# Mutating a minibinder against an AIG2-like protein

The target is a gamma-glutamylcyclotransferase AIG2-like domain-containing protein from Dehalococcoidales.

Target sequence: MLYFAYGQTLSRKQMKEICPDAAPKQSAALANYKLVFLGYSRKWHGALASIKPSRGDRAKGGLYEISESGLRKLDAHEEFPANSERIKVNVHDDDGNMLEAFTHTRRRSDDEGKPSAEYLAVIQQAYHEWGLI

Starting minibinder, 63 residues: GPSREEIAAELRRLIREARELGMSGEDYRYLLLLKLIIGSIPVDQVEERVEELRRIVEEARRR

Predicted starting complex, target first:
Amino acid sequence: MLYFAYGQTLSRKQMKEICPDAAPKQSAALANYKLVFLGYSRKWHGALASIKPSRGDRAKGGLYEISESGLRKLDAHEEFPANSERIKVNVHDDDGNMLEAFTHTRRRSDDEGKPSAEYLAVIQQAYHEWGLI
Amino acid sequence: GPSREEIAAELRRLIREARELGMSGEDYRYLLLLKLIIGSIPVDQVEERVEELRRIVEEARRR
Repeated sequence: MLYFAYGQTLSRKQMKEICPDAAPKQSAALANYKLVFLGYSRKWHGALASIKPSRGDRAKGGLYEISESGLRKLDAHEEFPANSERIKVNVHDDDGNMLEAFTHTRRRSDDEGKPSAEYLAVIQQAYHEWGLI
Repeated sequence: GPSREEIAAELRRLIREARELGMSGEDYRYLLLLKLIIGSIPVDQVEERVEELRRIVEEARRR
């Protein structure tokens, strides 16, 4: 099954620690969503990446191939279902192919917040690795 | 203080200058990331990071 990553799990190093059998595939984008930063993480000392519906916007990310066991590990990492939601989304790769994938979001009721510099550095490096910047 | 629009314009100018100077690596990639997420983070955080990167680009220009 496919998993759409756009935040911490987009980092191959971070994903390897969370879900060791996840296999990186290609970059992709989720139409009519935008990247936001919500809640607070004691680990990162700031808000966490999430996505929300936003007409006309696009959330960039990457696809991993994962197993059912991998999805359970990602559920645990994302604190699903207590603090996150798991959804199925249709993403498009650079060739325009539509692919169905799982992803996680923070709860919409979480307050907007400031991501830490350390967290943004992880995301910046992940974007670079996937050719998103 | 400056608006998101003003900061976005400054980011575009810095990206253009950095490209003309042949800059690459982490600082250039940070400029590109900030441009993409400017609507999603607090303005004061964007302003602070843009100011730091402006100094780095200015130093590169003087070389």

The target's site spans a helix bearing Leu120, Ile123, Gln124, Tyr127 and His128, strand residues Lys34 to Phe37 and Lys60, and loop residues including Lys114, Pro115 and Ile133. The binder meets it mainly through its second helix. All structures and binding effects here are computed rather than measured. Mutated residues always belong to the binder, and their contact partners to the target.

## Arg29 to Gln

Arg29, on the second helix, hydrogen-bonds to target Gln124 and Gln125 and rests against His128. Changing it to Gln is predicted to weaken binding. The candidate has no reliable placement, perhaps because the shorter side chain cannot span the same partners. The start remains the working design.

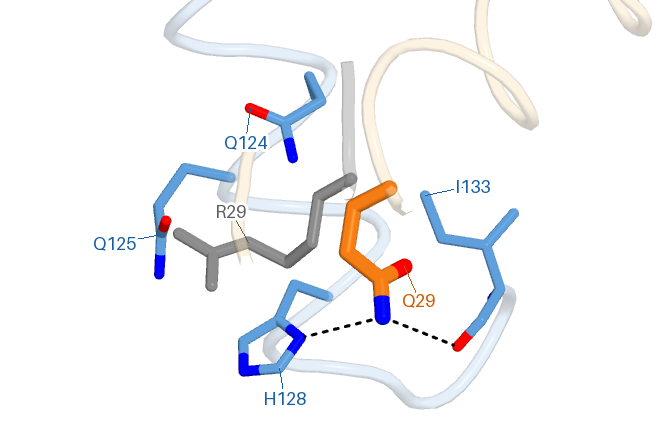
Arg29 to Gln, with the old side chain gray, the new one orange, and target Gln124, Gln125, His128 and Ile133 blue. Throughout, dashed lines are the polar contacts of just the one model drawn; the text counts only contacts that most of the models share.

## Leu33 to Val

One turn along, Leu33 lies against target Gln124 and Tyr127. With Val here, predicted affinity is lower, and Leu stays. The binding geometry is uncertain, but valine probably reaches less far and suits a helix less well.

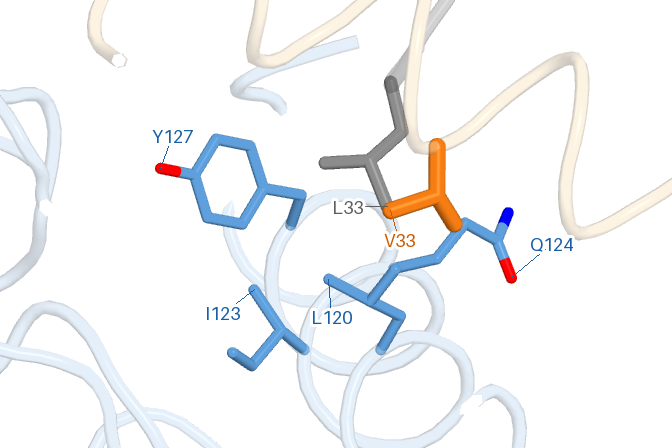
Leu33 to Val, beside target Leu120, Ile123, Gln124 and Tyr127.

## Tyr30 to Phe

Tyr30 touches target Leu120, and mutation to Phe removes its hydroxyl. This is predicted to stabilize the complex. The ring now meets Gln124 as well as Leu120, possibly settling more easily without a polar tip. Phe30 enters the working design.

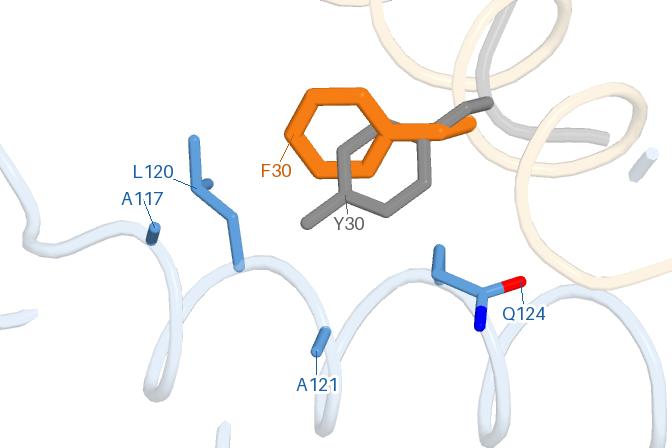
Tyr30 to Phe, near target Leu120 and Gln124.

## Glu26 to Leu and Gln45 to Asp

Glu26 only grazes target Gln124, while Gln45, on the third helix, contacts Lys114 and Pro115 and hydrogen-bonds to the Pro115 backbone. This candidate is expected to be a much weaker binder and is dropped. Its contacts are unresolved, though Asp could not donate a hydrogen bond as Gln does. Either mutation may be responsible.

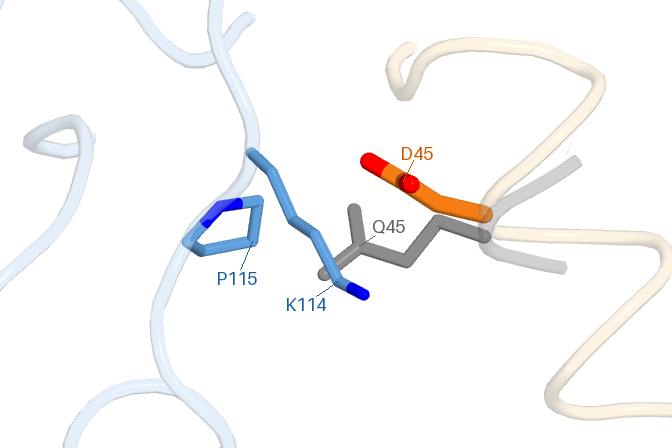
Gln45 to Asp, beside target Lys114 and Pro115.

## Leu36 to Tyr and Gln45 to Val

Leu36 sits among target Lys60, Tyr127 and Ile133, and Gln45 holds the Pro115 backbone. Together, the mutations are predicted to destabilize the complex severely, so neither is kept. No dependable arrangement emerges. Tyr may crowd its neighbors, and Val has no side-chain group for hydrogen bonding.

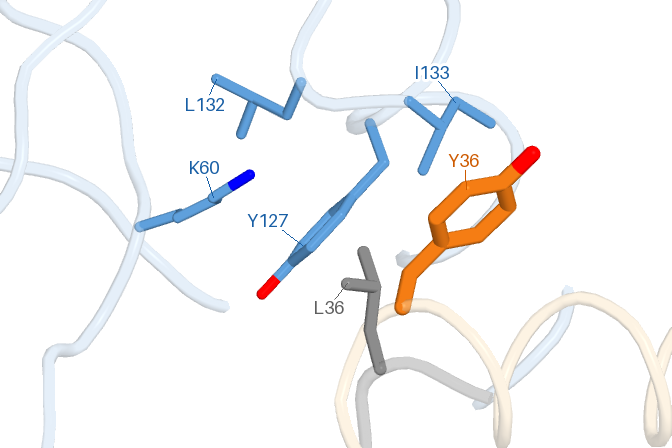
Leu36 to Tyr, among target Lys60, Tyr127 and Ile133.

## Arg29 to Gln, with Phe30 present

In the working design, Arg29 bonds to target Gln124 and Gln125 and leans on His128 and Ile133. With Gln in this background, predicted affinity is far lower, and Arg stays. The binder cannot be placed with confidence, and lost reach is again a plausible cause.

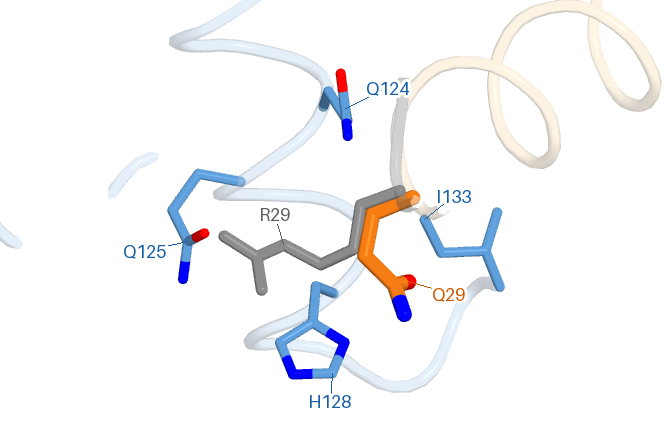
Arg29 to Gln, near target Gln124, Gln125, His128 and Ile133.

## Leu36 to Val and Gln45 to Arg

This candidate shortens Leu36, which touches target Lys60, Tyr127 and Ile133, and charges position 45, beside Lys114 and Pro115. The pair is predicted to weaken binding greatly and is set aside. Without a trustworthy pose, one can only suspect lost packing at Val36 or repulsion between Arg45 and target Lys114.

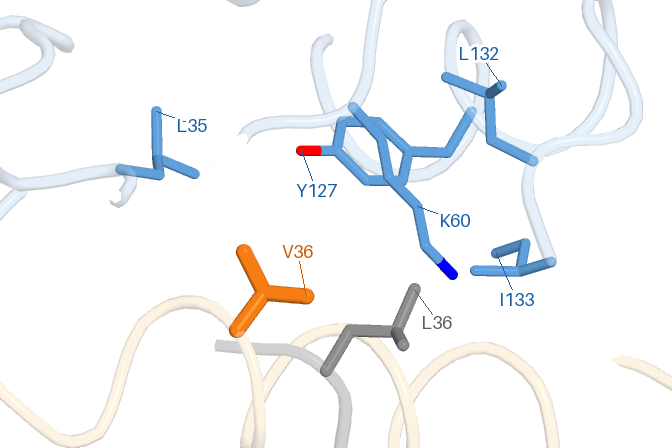
Leu36 to Val, among target Lys60, Tyr127 and Ile133.

## Leu32 to Tyr and Ser40 to Asp

Leu32 covers target Ile133, and Ser40 hydrogen-bonds to the backbone of target Leu35. A far weaker binder is expected, so the working design stands. The docking is uncertain. A carboxylate may fit poorly against the target's strand, or Tyr may be too bulky.

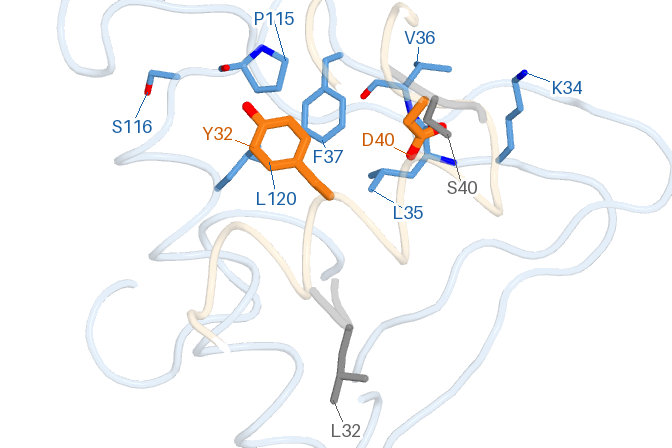
Ser40 to Asp and Leu32 to Tyr, overlaid on the earlier design's pose, with target Lys34, Leu35, Val36 and Phe37.

## Pro42 to Leu and Asp44 to Gln

Pro42, in a binder loop, brushes target Gly113 and Lys114, while Asp44 has no consistent partner. Predicted affinity falls sharply, and both mutations are discarded. The model finds no convincing placement, which such faint contacts do not explain. The original residues might help shape the turn into the third helix.

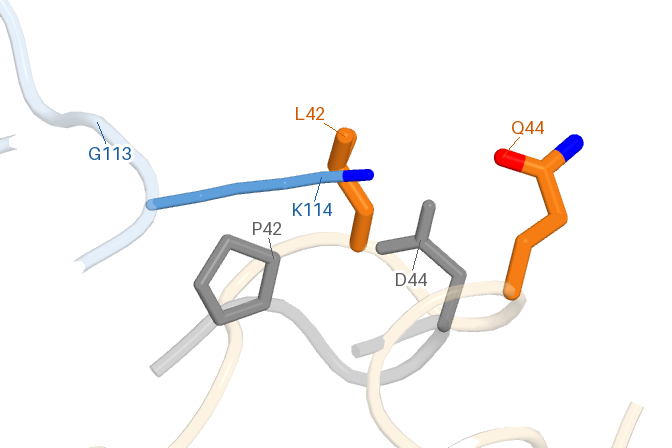
Pro42 to Leu and Asp44 to Gln, overlaid on the earlier design's pose, with target Gly113 and Lys114.

## Arg29 to Glu and Leu33 to Phe

Arg29 bonds to target Gln124 and Gln125, and Leu33 nestles against Leu120, Gln124 and Tyr127. The combination is predicted to strengthen binding and becomes the working design.

Glu29 hydrogen-bonds to target His128 instead, while Phe33 keeps leucine's partners and adds Ile123 and Ile133. Elsewhere, binder Ser40 gains packing with Leu35, Phe30 leaves Leu120, and Ile37 leaves target Phe37. The larger ring plausibly fills the hydrophobic patch better, but neither mutation is tested alone.

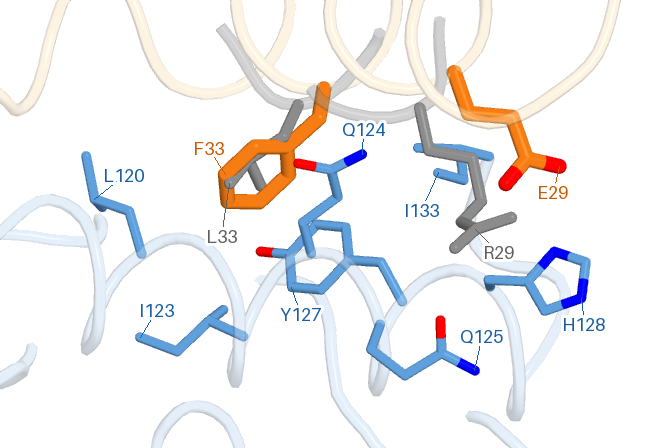
Leu33 to Phe and Arg29 to Glu, with target Ile123, Gln124, Tyr127, His128 and Ile133.

## Phe30 to Arg

Phe30 now rests only on target Gln124. Predicted affinity is higher with Arg, which is carried forward. Arg30 hardly reaches Gln124, so direct contacts do not account for the gain. A charged residue may suit a position that has become more exposed.

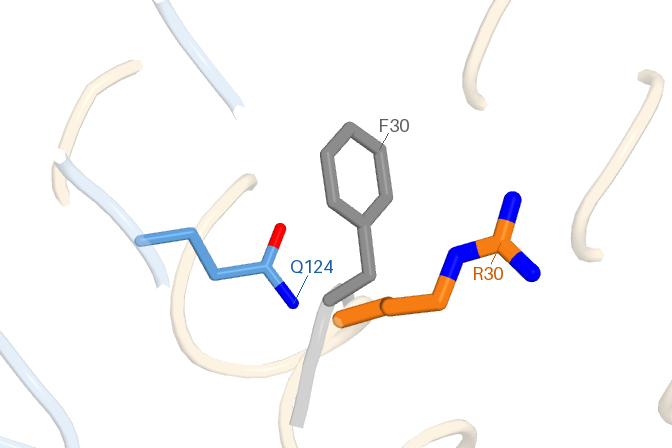
Phe30 to Arg, beside target Gln124.

## Glu29 to Gln and Ser40 to Asn

Glu29 bonds to target His128 and touches Ile133, while Ser40 bonds to the Leu35 backbone and fits against Leu35 and Phe37. These mutations are predicted to destabilize the complex greatly and are not kept. Gln29 still touches His128 but loses the hydrogen bond and Ile133. Asn40 keeps its bond but loses Phe37. Either set of losses could matter.

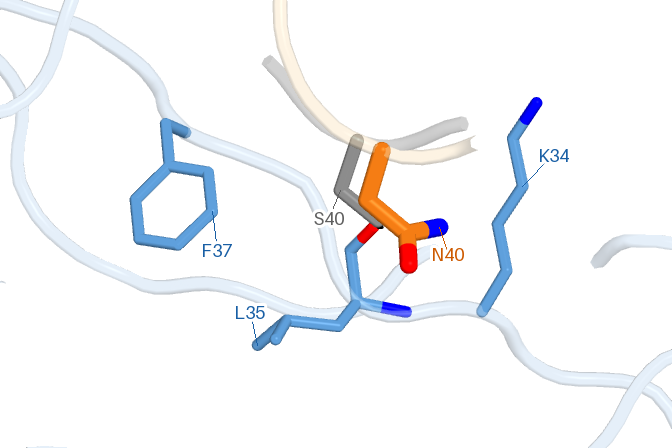
Ser40 to Asn, near target Lys34, Leu35 and Phe37.

## Glu29 to Arg and Leu36 to Glu

Glu29 engages target His128 and Ile133, and Leu36 lies against Lys60 and Tyr127. This candidate is expected to be a stronger binder and becomes the working design.

Glu36 retains leucine's partners and adds a salt bridge to Lys60. The restored Arg29 simply rests on His128, and binder Glu26 gains a hydrogen bond to Gln124. Charge pairing is a likely contributor, although the mutations' effects cannot be separated.

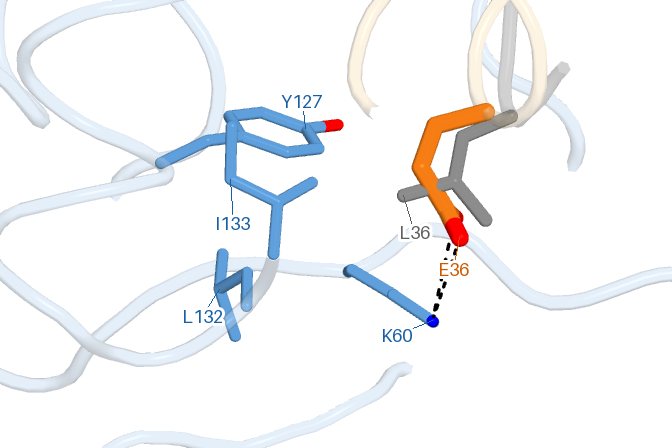
Leu36 to Glu, among target Lys60, Tyr127 and Ile133.

## Glu36 to Phe

Phe replaces the glutamate that pairs with target Lys60 and touches Tyr127. Predicted affinity is far lower, so Glu stays. No clear binding mode remains, probably because the ring adds bulk and cannot form the salt bridge.

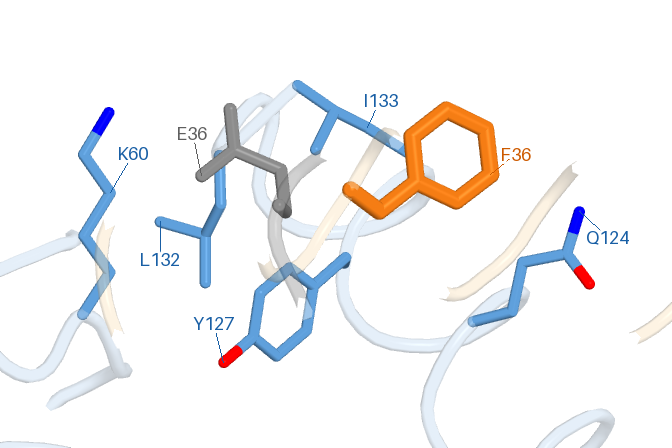
Glu36 to Phe, near target Lys60, Tyr127 and Ile133.

## Phe33 to Arg

Phe33 lies against target Leu120, Ile123, Gln124 and Tyr127. Mutating it to Arg is predicted to weaken binding drastically, and Phe is retained. The new contacts cannot be established, but burying a charge in this largely nonpolar patch is likely costly.

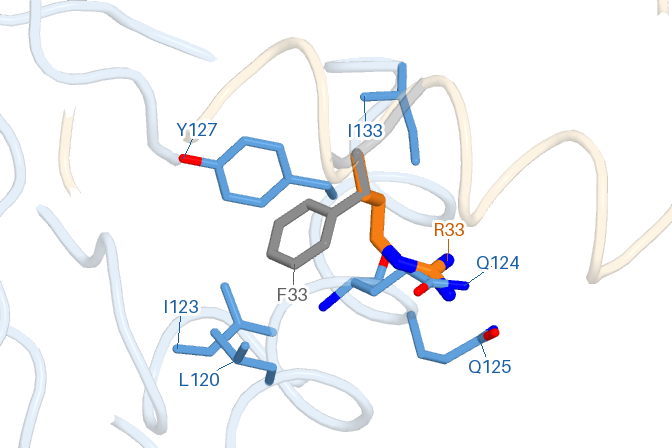
Phe33 to Arg, overlaid on the earlier design's pose, with target Leu120, Ile123, Gln124 and Tyr127.

## Arg30 to Ser and Glu36 to Trp

Arg30 skims target Gln124, while Glu36 pairs with Lys60. The expected result is a much weaker binder, leaving the working design unchanged. The pose is unreliable. Trp presumably shares the drawbacks of Phe at this position, though Ser30 may contribute.

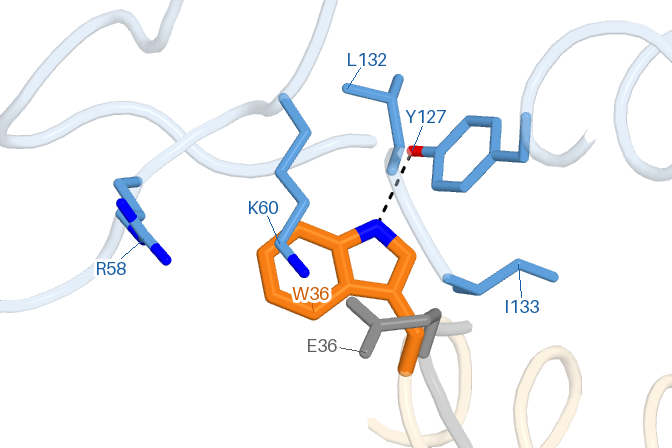
Glu36 to Trp, near target Arg58, Lys60, Tyr127 and Ile133.

## The resulting design

The best design overall is the candidate made by Glu29 to Arg and Leu36 to Glu. It differs from the start by Tyr30 to Arg, Leu33 to Phe and Leu36 to Glu. Its predicted affinity is far higher, and its interface is modelled with confidence.

Final sequence: GPSREEIAAELRRLIREARELGMSGEDYRRLLFLKEIIGSIPVDQVEERVEELRRIVEEARRR

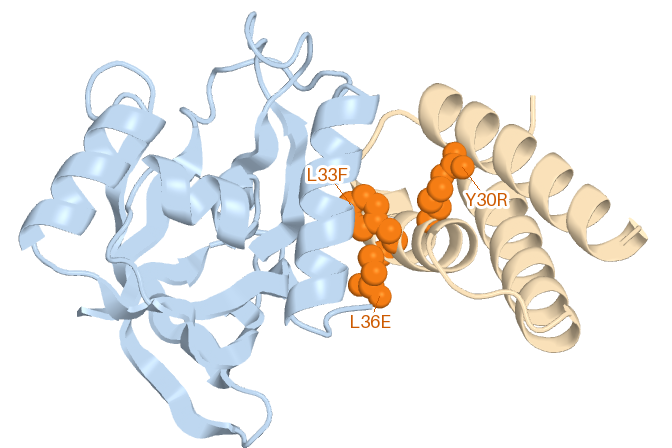
The final complex, with the target pale blue, the binder pale orange, and side chains that differ from the start as orange spheres.

## What this target wants from a binder

The predictions favor a large hydrophobic residue, Phe, at binder position 33, against target Leu120, Ile123 and Tyr127, and Glu at 36, opposite target Lys60. At the lightly engaged position 30, they prefer Arg to an aromatic ring. Position 29 meets target His128 as either Arg or Glu, whereas every candidate with Gln there has lower predicted affinity.

The favored designs also keep small, polar Ser40 and the amide of Gln45 for bonding to the target's backbone, Leu32 against target Ile133, and Pro42 in the loop, although these positions are tested only in paired mutations. The predictions argue against Val or Arg at 33 and bulky aromatics at 36.